Substitutions in an antibody Fv against ribosomal protein eL38

The target was eL38, a protein of the eukaryotic large ribosomal subunit: MRKCRAHFRFLRSGCGVLSKPNRSTVPRVSVTALQPRKIEEIKDFLLTARRKDAKSVKIKKNKDNVKFKVRCSRYLYTLVITDKEKAEKLKQSLPPGLAVKELK

The starting binder was an antibody Fv: VH: EVQLVESGGGLVQPGGSLRLSCAASGFTYNIENMHWVRQAPGKGLEWVASIIANGLLIYYADSVKGRFTISADTSKNTAYLQMNSLRAEDTAVYYCAREGGSGGGYGFEYWGQGTLVTVSS VL: DIQMTQSPSSLSASVGDRVTITCRASQSIDDDLAWYQQKPGKAPKLLIYSASTLQSGVPSRFSGSRSGTDFTLTISSLQPEDFATYYCQQGRIEGSTFGQGTKVEIK

Predicted structure:
Amino acid sequence: MRKCRAHFRFLRSGCGVLSKPNRSTVPRVSVTALQPRKIEEIKDFLLTARRKDAKSVKIKKNKDNVKFKVRCSRYLYTLVITDKEKAEKLKQSLPPGLAVKELK
Amino acid sequence: EVQLVESGGGLVQPGGSLRLSCAASGFTYNIENMHWVRQAPGKGLEWVASIIANGLLIYYADSVKGRFTISADTSKNTAYLQMNSLRAEDTAVYYCAREGGSGGGYGFEYWGQGTLVTVSS
Amino acid sequence: DIQMTQSPSSLSASVGDRVTITCRASQSIDDDLAWYQQKPGKAPKLLIYSASTLQSGVPSRFSGSRSGTDFTLTISSLQPEDFATYYCQQGRIEGSTFGQGTKVEIK
């Protein structure tokens, strides 16, 4: 007898029934691969951006804040700054060689 | 050509003050980070202070906290180290240094030639 | 505070020798470590940044490696111009620490 009650995978409503998604059609779920992580302090953001697995930084200017997102291998780390002068200073202090994209 | 040039060193009595300058030139971008490192005669390197992201973050070595103040004027591409209440153990060559412009790694690519501070009665 | 224990404090070697210098950090510093060469009367010169990345213009006989909190600078075949003092440096954002230095002398 096999285990019909899968533990976590039991989010499936039945035993062993799962059509495998095509890799190109699963935009939704690299499940934990890009888990967002919140960074509270500028120093921690800079330490994260310095990591060898840091790939790029995206900057989104909103009406109320500026979001800095550094993409690493497993996680996307986000710093939210409400003071636009501080955000401009941080943006200008990022290394010129780091891939930086300003959104919008 | 990229250069960092320190100035302001000299002879001073204990308890005195000096202000060091670090002028940067030849960079294709404004100075946002600068670091001071000192070396006592015949001794190793000692980090002193850092100003990061045009003053968003400022840090000091324990040996100089409360006595030294780092600052920068980005319009002049110049960093400063105000040294107060100087002691004999502050005698050293003072270098300014900063990270390179390529990549996000750690390491001081650029160094000045240093300026000598002598604290002696 | 993060301490950097650098060893040896000095060594004697001949041209052509393989030289290894080590630094140990008192706690994790990721890859935030640099290696410098300094000759008398001169400013330090960056050799290796981010623990293992060779700085532009530095000869390929220099290499850096990391195992946990142990970091190694290797000179694969020592040349006459390599006789100098070498320093490691950790650079976590809140402060920095240099090793005490390793003087490499001709045997």
């Amino acid at each position: 007898m096999r285990k019909c009650r899968a533990h976590f995978r039991f989010l499936r409503s039945g035993c062993g029934v799962l059509s495998k998604p095509n890799r190109s059609t699963v935009p939704r779920v690299s499940v934990t691969a890009l888990q967002p992580r919140k960074i509270e302090e500028i120093k921690d953001f800079l330490l994260t951006a310095r990591r060898k697995d840091a790939k790029s930084v995206k900057i989104k200017k909103n009406k109320d804040n500026v979001k800095f997102k550094v993409r690493c291998s497993r996680y996307l780390y986000t710093l939210v700054i409400t003071d636009k002068e501080k955000a401009e200073k941080l943006k200008q202090s990022l290394p010129p060689g780091l891939a930086v994209k300003e959104l919008k | 050509e990229v250069q960092l040039v320190e100035s302001g060193g000299g002879l001073v009595q204990p308890g005195g003050s000096l202000r060091l300058s670090c002028a940067a030139s030849g960079f294709t971008y404004n100075i946002e980070n600068m670091h001071w490192v000192r070396q006592a005669p015949g001794k190793g390197l000692e980090w002193v202070a850092s100003i990061i992201a045009n003053g968003l973050l400022i840090y000091y070595a324990d040996s100089v906290k409360g006595r030294f103040t780092i600052s920068a004027d980005t319009s002049k591409n110049t960093a400063y180290l105000q040294m107060n209440s100087l002691r004999a153990e502050d005698t050293a060559v003072y270098y300014c240094a900063r990270e390179g412009g390529s990549g996000g790694g750690y390491g001081f690519e650029y160094w000045g030639q240093g300026t000598l501070v002598t604290v002696s009665s | 505070d993060i301490q950097m224990t650098q060893s040896p404090s000095s060594l004697s070697a001949s041209v052509g020798d393989r030289v290894t210098i080590t630094c140990r950090a008192s706690q994790s510093i990721d890859d935030d470590l640099a290696w410098y060469q300094q000759k008398p009367g001169k400013a330090p010169k960056l050799l290796i940044y981010s623990a293992s990345t060779l700085q532009s213009g530095v000869p390929s006989r220099f290499s850096g490696s990391r195992s946990g909190t142990d970091f190694t600078l290797t000179i694969s075949s020592l040349q006459p111009e390599d006789f100098a003092t070498y320093y490691c440096q950790q650079g976590r954002i809140e402060g920095s620490t240099f090793g005490q230095g390793t003087k490499v002398e001709i045997k």

Every structure and outcome here came from prediction, and none was measured. Binder residues are labelled heavy or light, and are numbered sequentially along each chain rather than by an antibody scheme.

The site spanned two helical stretches of the target and their adjoining loops. One carried Lys43, Leu46, Leu47 and Arg50 and led to a loop containing Lys52 and Ala54. The other ran from Lys86 to Ser93 and led to Pro95, Pro96 and Gly97. In the starting model, the light chain lay against the first stretch and the heavy chain reached both.

The first mutant, heavy Gly104Trp, was computed to be about neutral. The glycine, in CDR-H3, only grazed target Arg50, and tryptophan did no more despite its large ring. Bulk alone seemed to add little here, and the starting design remained the parent, meaning the best design so far and the basis of the next mutant.

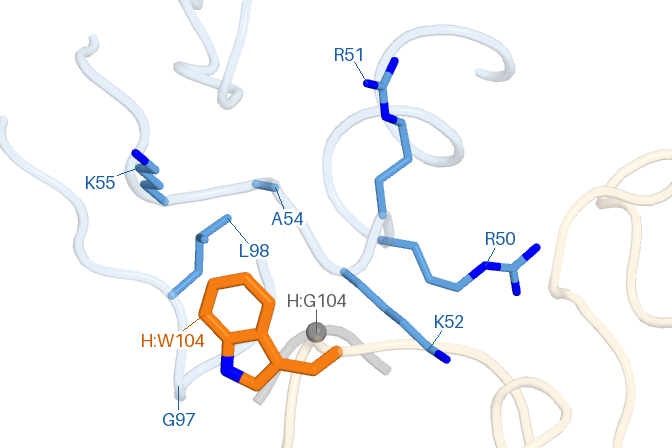
Heavy Gly104Trp is shown near target Arg50, Lys52 and Ala54, with the old residue gray, the new one orange and the target residues blue. The close-ups each come from a single predicted structure, whose polar contacts are dashed; the description keeps to bonds found in a majority of the models.

Light Glu94Asp together with light Gly95Ser gave a predicted gain. In CDR-L3, aspartate kept the packing and salt bridge that glutamate had made with target Lys43, while neither residue at light 95 had a steady target contact. A shorter acid and the replacement of a flexible glycine may have steadied the loop, but the contacts did not explain the gain. Both substitutions were carried forward.

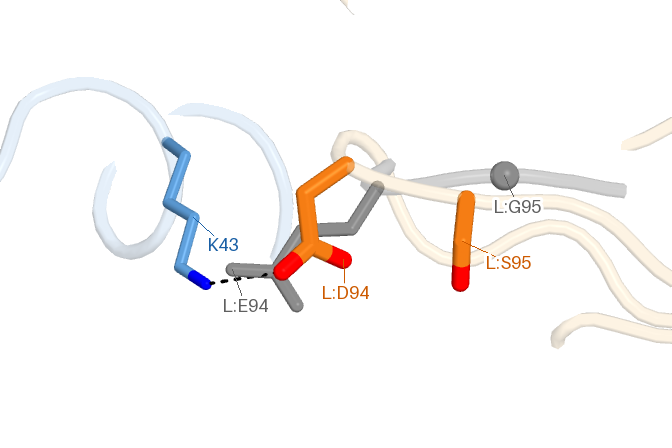
Light Glu94Asp and light Gly95Ser are shown with target Lys43.

Heavy Gly101Leu with heavy Gly104Arg was favored by the calculation. Heavy Gly101 had brushed target Pro96 and Gly97, and leucine brushed only Pro96. At heavy 104, a marginal glycine gave way to an arginine that lay against target Arg50 and Pro95 and hydrogen-bonded to the backbone of Lys52 and Ala54. Heavy Glu32 lost its packing with target Gln92.

Arginine has a long stem and a tip that donates hydrogen bonds to backbone carbonyls, which may be why it suited even this basic surface. It looked the likelier contributor, although neither substitution was tested alone. This mutant became the parent.

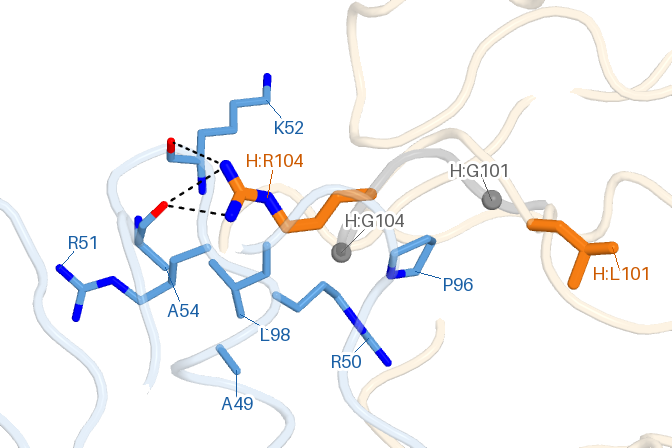
Heavy Gly104Arg and heavy Gly101Leu are shown with target Arg50, Lys52, Ala54 and Pro96.

Heavy Asn54Asp left the prediction essentially unchanged. This CDR-H2 residue rested against target Lys89 before and after, and the aspartate added a hydrogen bond involving backbone. An acid beside a lysine can look attractive, but here it formed no salt bridge, and the parent kept its asparagine.

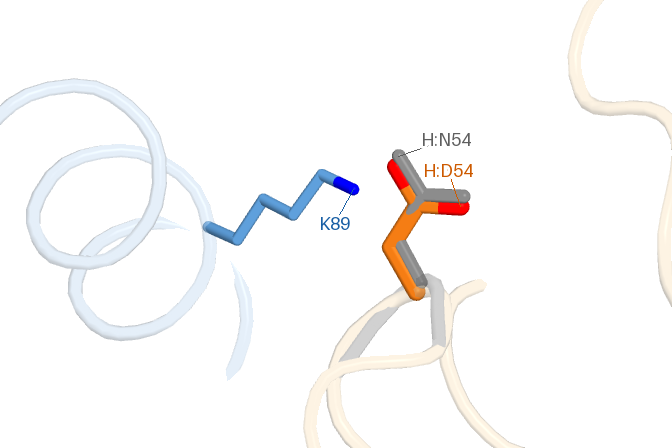
Heavy Asn54Asp is shown beside target Lys89.

Next door, heavy Ala53Asp was computed to be strongly unfavorable. The alanine had lightly touched target Lys89 and Ser93. With aspartate, the complex could not be modelled reliably, so there were no new contacts to interpret. Perhaps the position had no room for a larger, charged group that needs water around it. Alanine stayed.

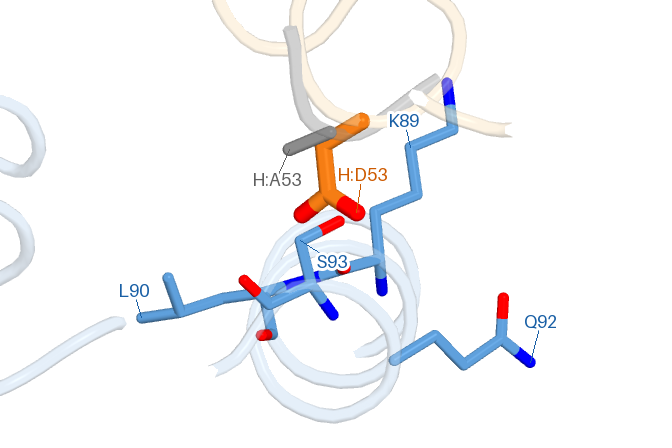
Heavy Ala53Asp is overlaid on the parent's pose, with target Lys89, Leu90, Gln92 and Ser93.

Combining heavy Tyr106Gln with light Ile93Glu brought a large predicted loss. The tyrosine had packed against target Arg50, which glutamine scarcely reached. The isoleucine had covered target Lys43, Leu46, Leu47 and Arg50, whereas glutamate kept only Leu46 and Arg50, forming a salt bridge with the latter. The binder shifted, and heavy Glu32 regained target Gln92, but light Asp32 lost its packing with Arg50 and light Ser52 its hydrogen bond to Lys52. The new charge pair apparently could not make up for the lost aromatic and aliphatic packing, and the parent was kept.

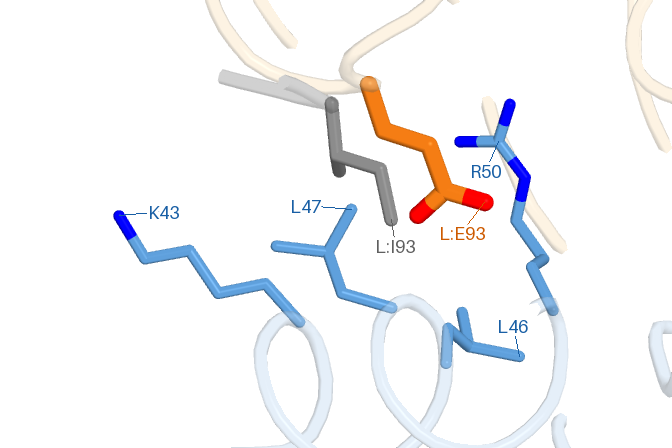
Light Ile93Glu is shown among target Lys43, Leu46, Leu47 and Arg50.

Heavy Asn54Phe was computed to be favorable. Asparagine had packed against target Lys89 alone, while phenylalanine extended to Gln92 as well. Those residues sit about a helical turn apart, and a broad ring could plausibly lie across the carbon portions of both. Given the neutral result with aspartate, coverage seemed to matter more here than charge. Phenylalanine entered the parent.

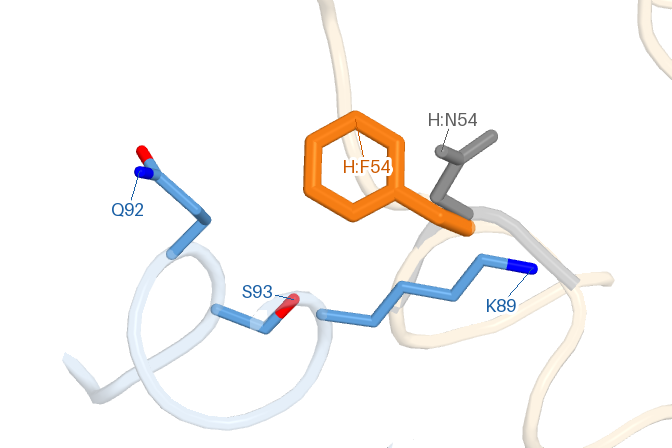
Heavy Asn54Phe is shown with target Lys89, Gln92 and Ser93.

The pair heavy Arg104Trp and light Asp94Ala was strongly disfavored by the calculation. Tryptophan still lay against target Arg50 and Pro95, but lacked arginine's packing with Ala54 and its hydrogen bonds to the loop backbone. Alanine gave up the salt bridge to target Lys43. Elsewhere, light Asp32 lost its salt bridge to target Arg50, and light Ser50 and Ser52 their hydrogen bonds to Lys52, though heavy Leu56 picked up Ile42. The missing polar contacts probably drove the loss, but it could not be divided between the substitutions. Neither was kept.

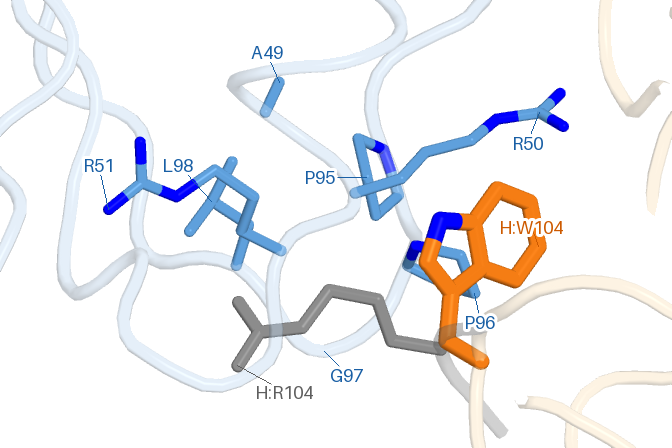
Heavy Arg104Trp is shown near target Arg50, Pro95 and Pro96.

For heavy Gly105Leu with light Arg92Pro, the result was a large predicted loss. Leucine packed against target Arg50, which glycine had only skimmed, while proline largely gave up arginine's contact with Leu47. The pose moved and heavy Glu99 paired with target Arg50, but light Asp32 lost that salt bridge. Target Lys52 also lost its backbone hydrogen bond from heavy Arg104 and its packing with light Asp31. Added bulk in one loop or proline's rigid backbone in the other may have displaced the binder. The parent stood.

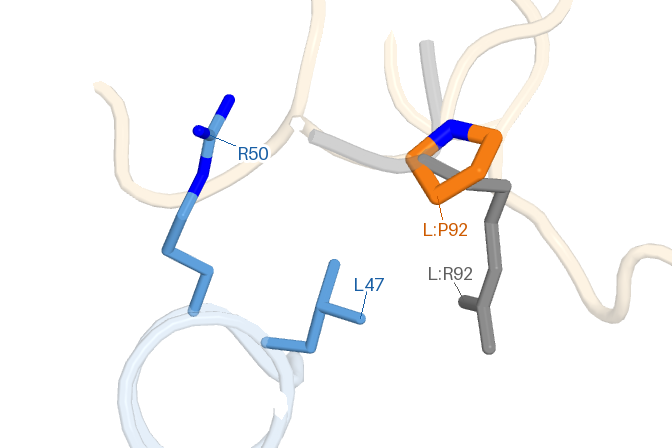
Light Arg92Pro is shown with target Leu47 and Arg50.

Heavy Tyr106Ser plus light Asp32Gly was computed to be highly unfavorable. The tyrosine's packing and the CDR-L1 aspartate's salt bridge had both involved target Arg50, and neither small replacement held a steady contact. Hydrogen bonds also disappeared from light Gly91 to target Arg50, and from heavy Arg104 and light Ser52 to Lys52. Heavy Glu99 and light Ile93 gained contacts with target Arg50, but these seemed poor substitutes for its original partners. The mutant was set aside.

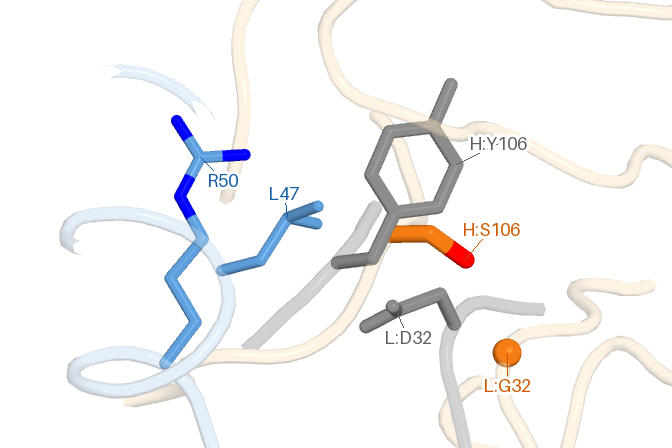
Light Asp32Gly and heavy Tyr106Ser are shown with target Leu47 and Arg50.

Light Asp32Gln with light Asp94Asn was heavily disfavored by the calculation. Each substitution replaced an acid with a neutral amide, and the salt bridges to target Arg50 and Lys43 gave way to glancing contacts. A new backbone hydrogen bond between heavy Gly105 and target Arg50 did not compensate. This suggested that negative charge mattered at one or both positions, and both aspartates were retained.

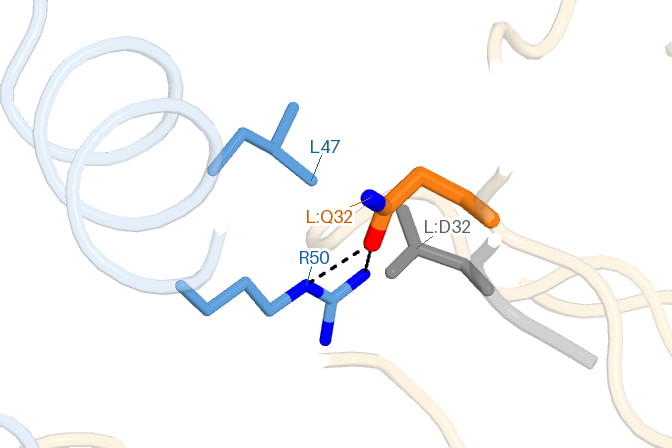
Light Asp32Gln is shown beside target Leu47 and Arg50.

Heavy Phe54Tyr produced neither a predicted gain nor a loss. Tyrosine lay across target Lys89 and Gln92 just as phenylalanine had, consistent with the ring supplying the useful contact and the hydroxyl adding little. The parent kept phenylalanine.

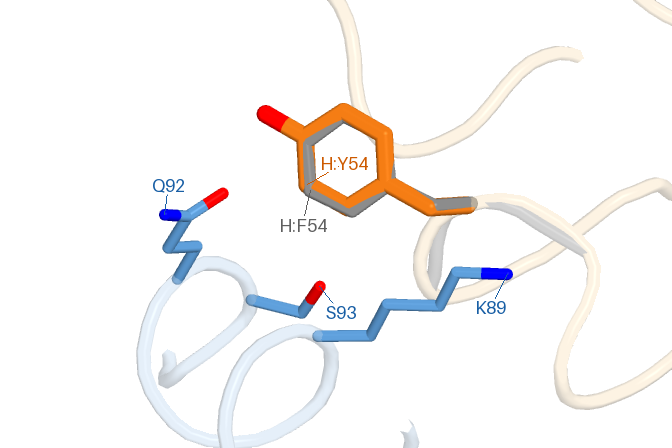
Heavy Phe54Tyr is shown with target Lys89, Gln92 and Ser93.

Within CDR-H3, heavy Gly100Asp and heavy Gly105Ser together gave a large predicted loss. The glycines had only brushed target Pro96 and Arg50, respectively, and their replacements made no lasting contact. The larger change was at heavy Arg104, which lost its packing with target Arg50 and Pro95 and its hydrogen bond to the Lys52 backbone. Glycine permits backbone shapes that other residues resist, so one or both may have helped position that arginine. Both glycines stayed.

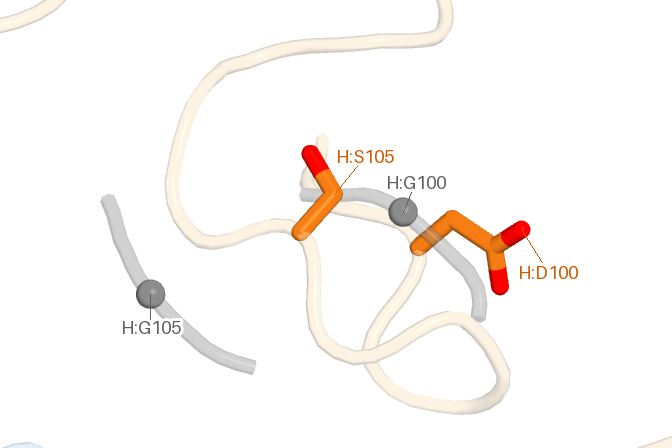
Heavy Gly105Ser and heavy Gly100Asp are shown with the parent overlaid on the new pose and no target residue close enough to draw.

Heavy Gly100Leu paired with heavy Tyr106Glu was computed to be very unfavorable. Neither new side chain engaged the target steadily, so the faint touch on target Pro96 and the ring's packing with Arg50 were gone. Heavy Glu99 gained a salt bridge to target Arg50 and heavy Leu56 reached Ile42. However, light Asp32 lost its own salt bridge, and target Lys52 lost the heavy Arg104 hydrogen bond and the light Asp31 packing. An acid did not appear to replace the ring, though the accompanying leucine clouded that inference. The parent was unchanged.

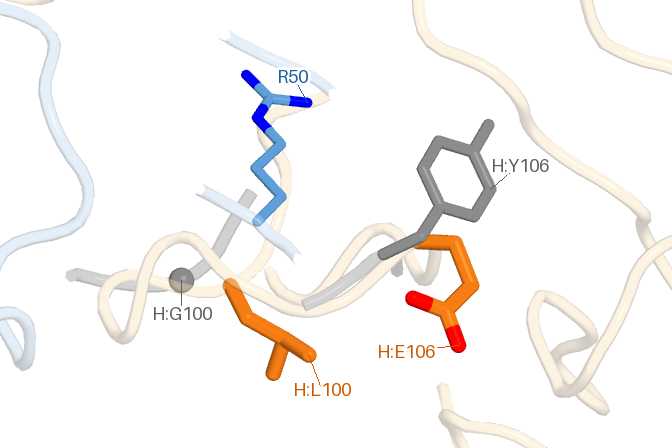
Heavy Tyr106Glu and heavy Gly100Leu are shown with target Arg50.

Heavy Gly103Val with light Gly91Glu was sharply disfavored by the calculation. Valine made fuller contact with target Pro96 than glycine had, but light 91 lost its backbone hydrogen bond to Arg50. Heavy Arg104 exchanged its bonds to the target Lys52 and Ala54 backbone for a backbone hydrogen bond with Arg50, and heavy Glu32 came away from Ser93. Either new side chain could have distorted its loop, and neither was carried forward.

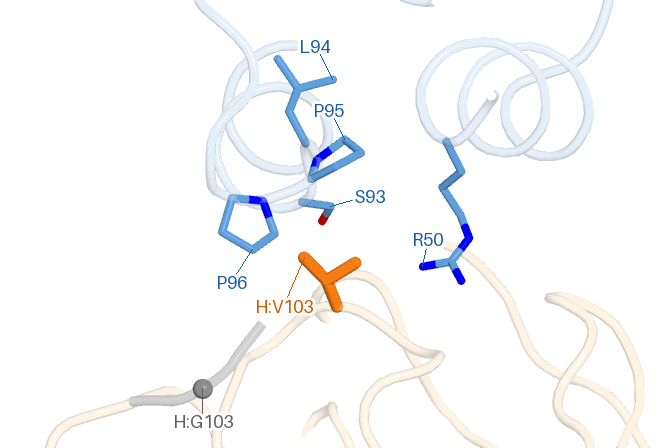
Heavy Gly103Val is shown with the parent overlaid on the new pose, near target Arg50, Ser93, Pro95 and Pro96.

Heavy Tyr59Glu, in CDR-H2, gave a predicted loss. Both side chains only grazed target Lys43, and the acid formed no salt bridge. Farther off, heavy Arg104 traded its hydrogen bond to target Lys52 for bonds with Arg50 and Gly97, light Asp31 lost its packing with Lys52, and heavy Leu56 replaced heavy Leu57 against Ile42. The local contact did not explain the outcome, so the tyrosine may have supported the interface indirectly. It was retained.

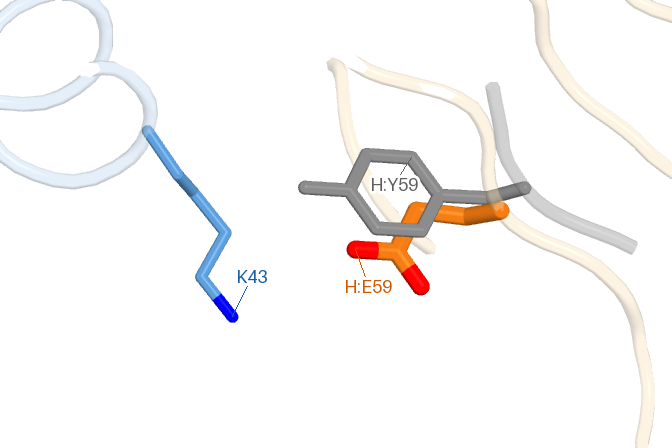
Heavy Tyr59Glu is shown beside target Lys43.

The best design overall thus carried light Glu94Asp and Gly95Ser with heavy Gly101Leu, Gly104Arg and Asn54Phe. It represented a large predicted gain over the start, and its interface was modelled with confidence.

Its sequence was: VH: EVQLVESGGGLVQPGGSLRLSCAASGFTYNIENMHWVRQAPGKGLEWVASIIAFGLLIYYADSVKGRFTISADTSKNTAYLQMNSLRAEDTAVYYCAREGLSGRGYGFEYWGQGTLVTVSS VL: DIQMTQSPSSLSASVGDRVTITCRASQSIDDDLAWYQQKPGKAPKLLIYSASTLQSGVPSRFSGSRSGTDFTLTISSLQPEDFATYYCQQGRIDSSTFGQGTKVEIK

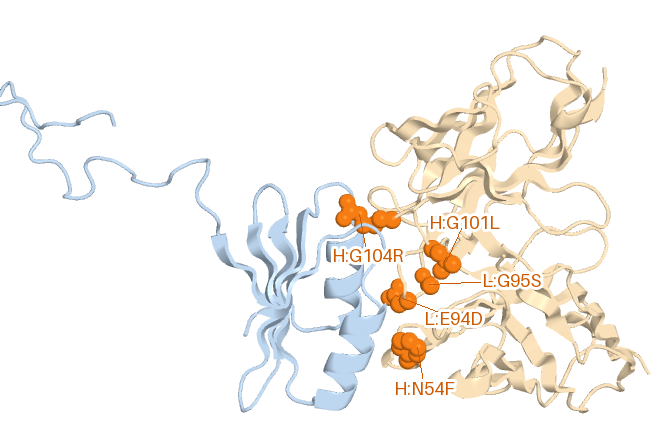
The final complex is shown with the target pale blue, the binder pale orange and the side chains that differ from the start as orange spheres.

Taken together, the predictions favored a binder that met this target's basic side chains with well-placed acids: light Asp32 at Arg50, light Asp94 at Lys43 and light Asp31 at Lys52. Target Arg50 was also held by the ring of heavy Tyr106 and the backbone of light Gly91, and Lys52 by light Ser50 and Ser52. At heavy 104, the favored designs had arginine, a long hydrogen-bond donor that reached the target's loop backbone. Most of these preferences were inferred from paired substitutions or from contacts alone.

The predictions also favored nonpolar cover for the helices. The clearest case was an aromatic ring at heavy 54, across target Lys89 and Gln92. Light Ile93 lay over target Leu46 and Leu47, heavy Leu56 against Leu90, and heavy Leu57 against Ile42.

The calculation disfavored acids at heavy 53 and 59, despite the nearby target lysines. It also disfavored mutants that removed the established salt bridges, replaced heavy Tyr106, put proline at light 92, or added side chains at heavy Gly100, Gly103, Gly105 or light Gly91. What it favored was to keep those glycines, along with the charged and aromatic partners around target Arg50 and its neighboring loop.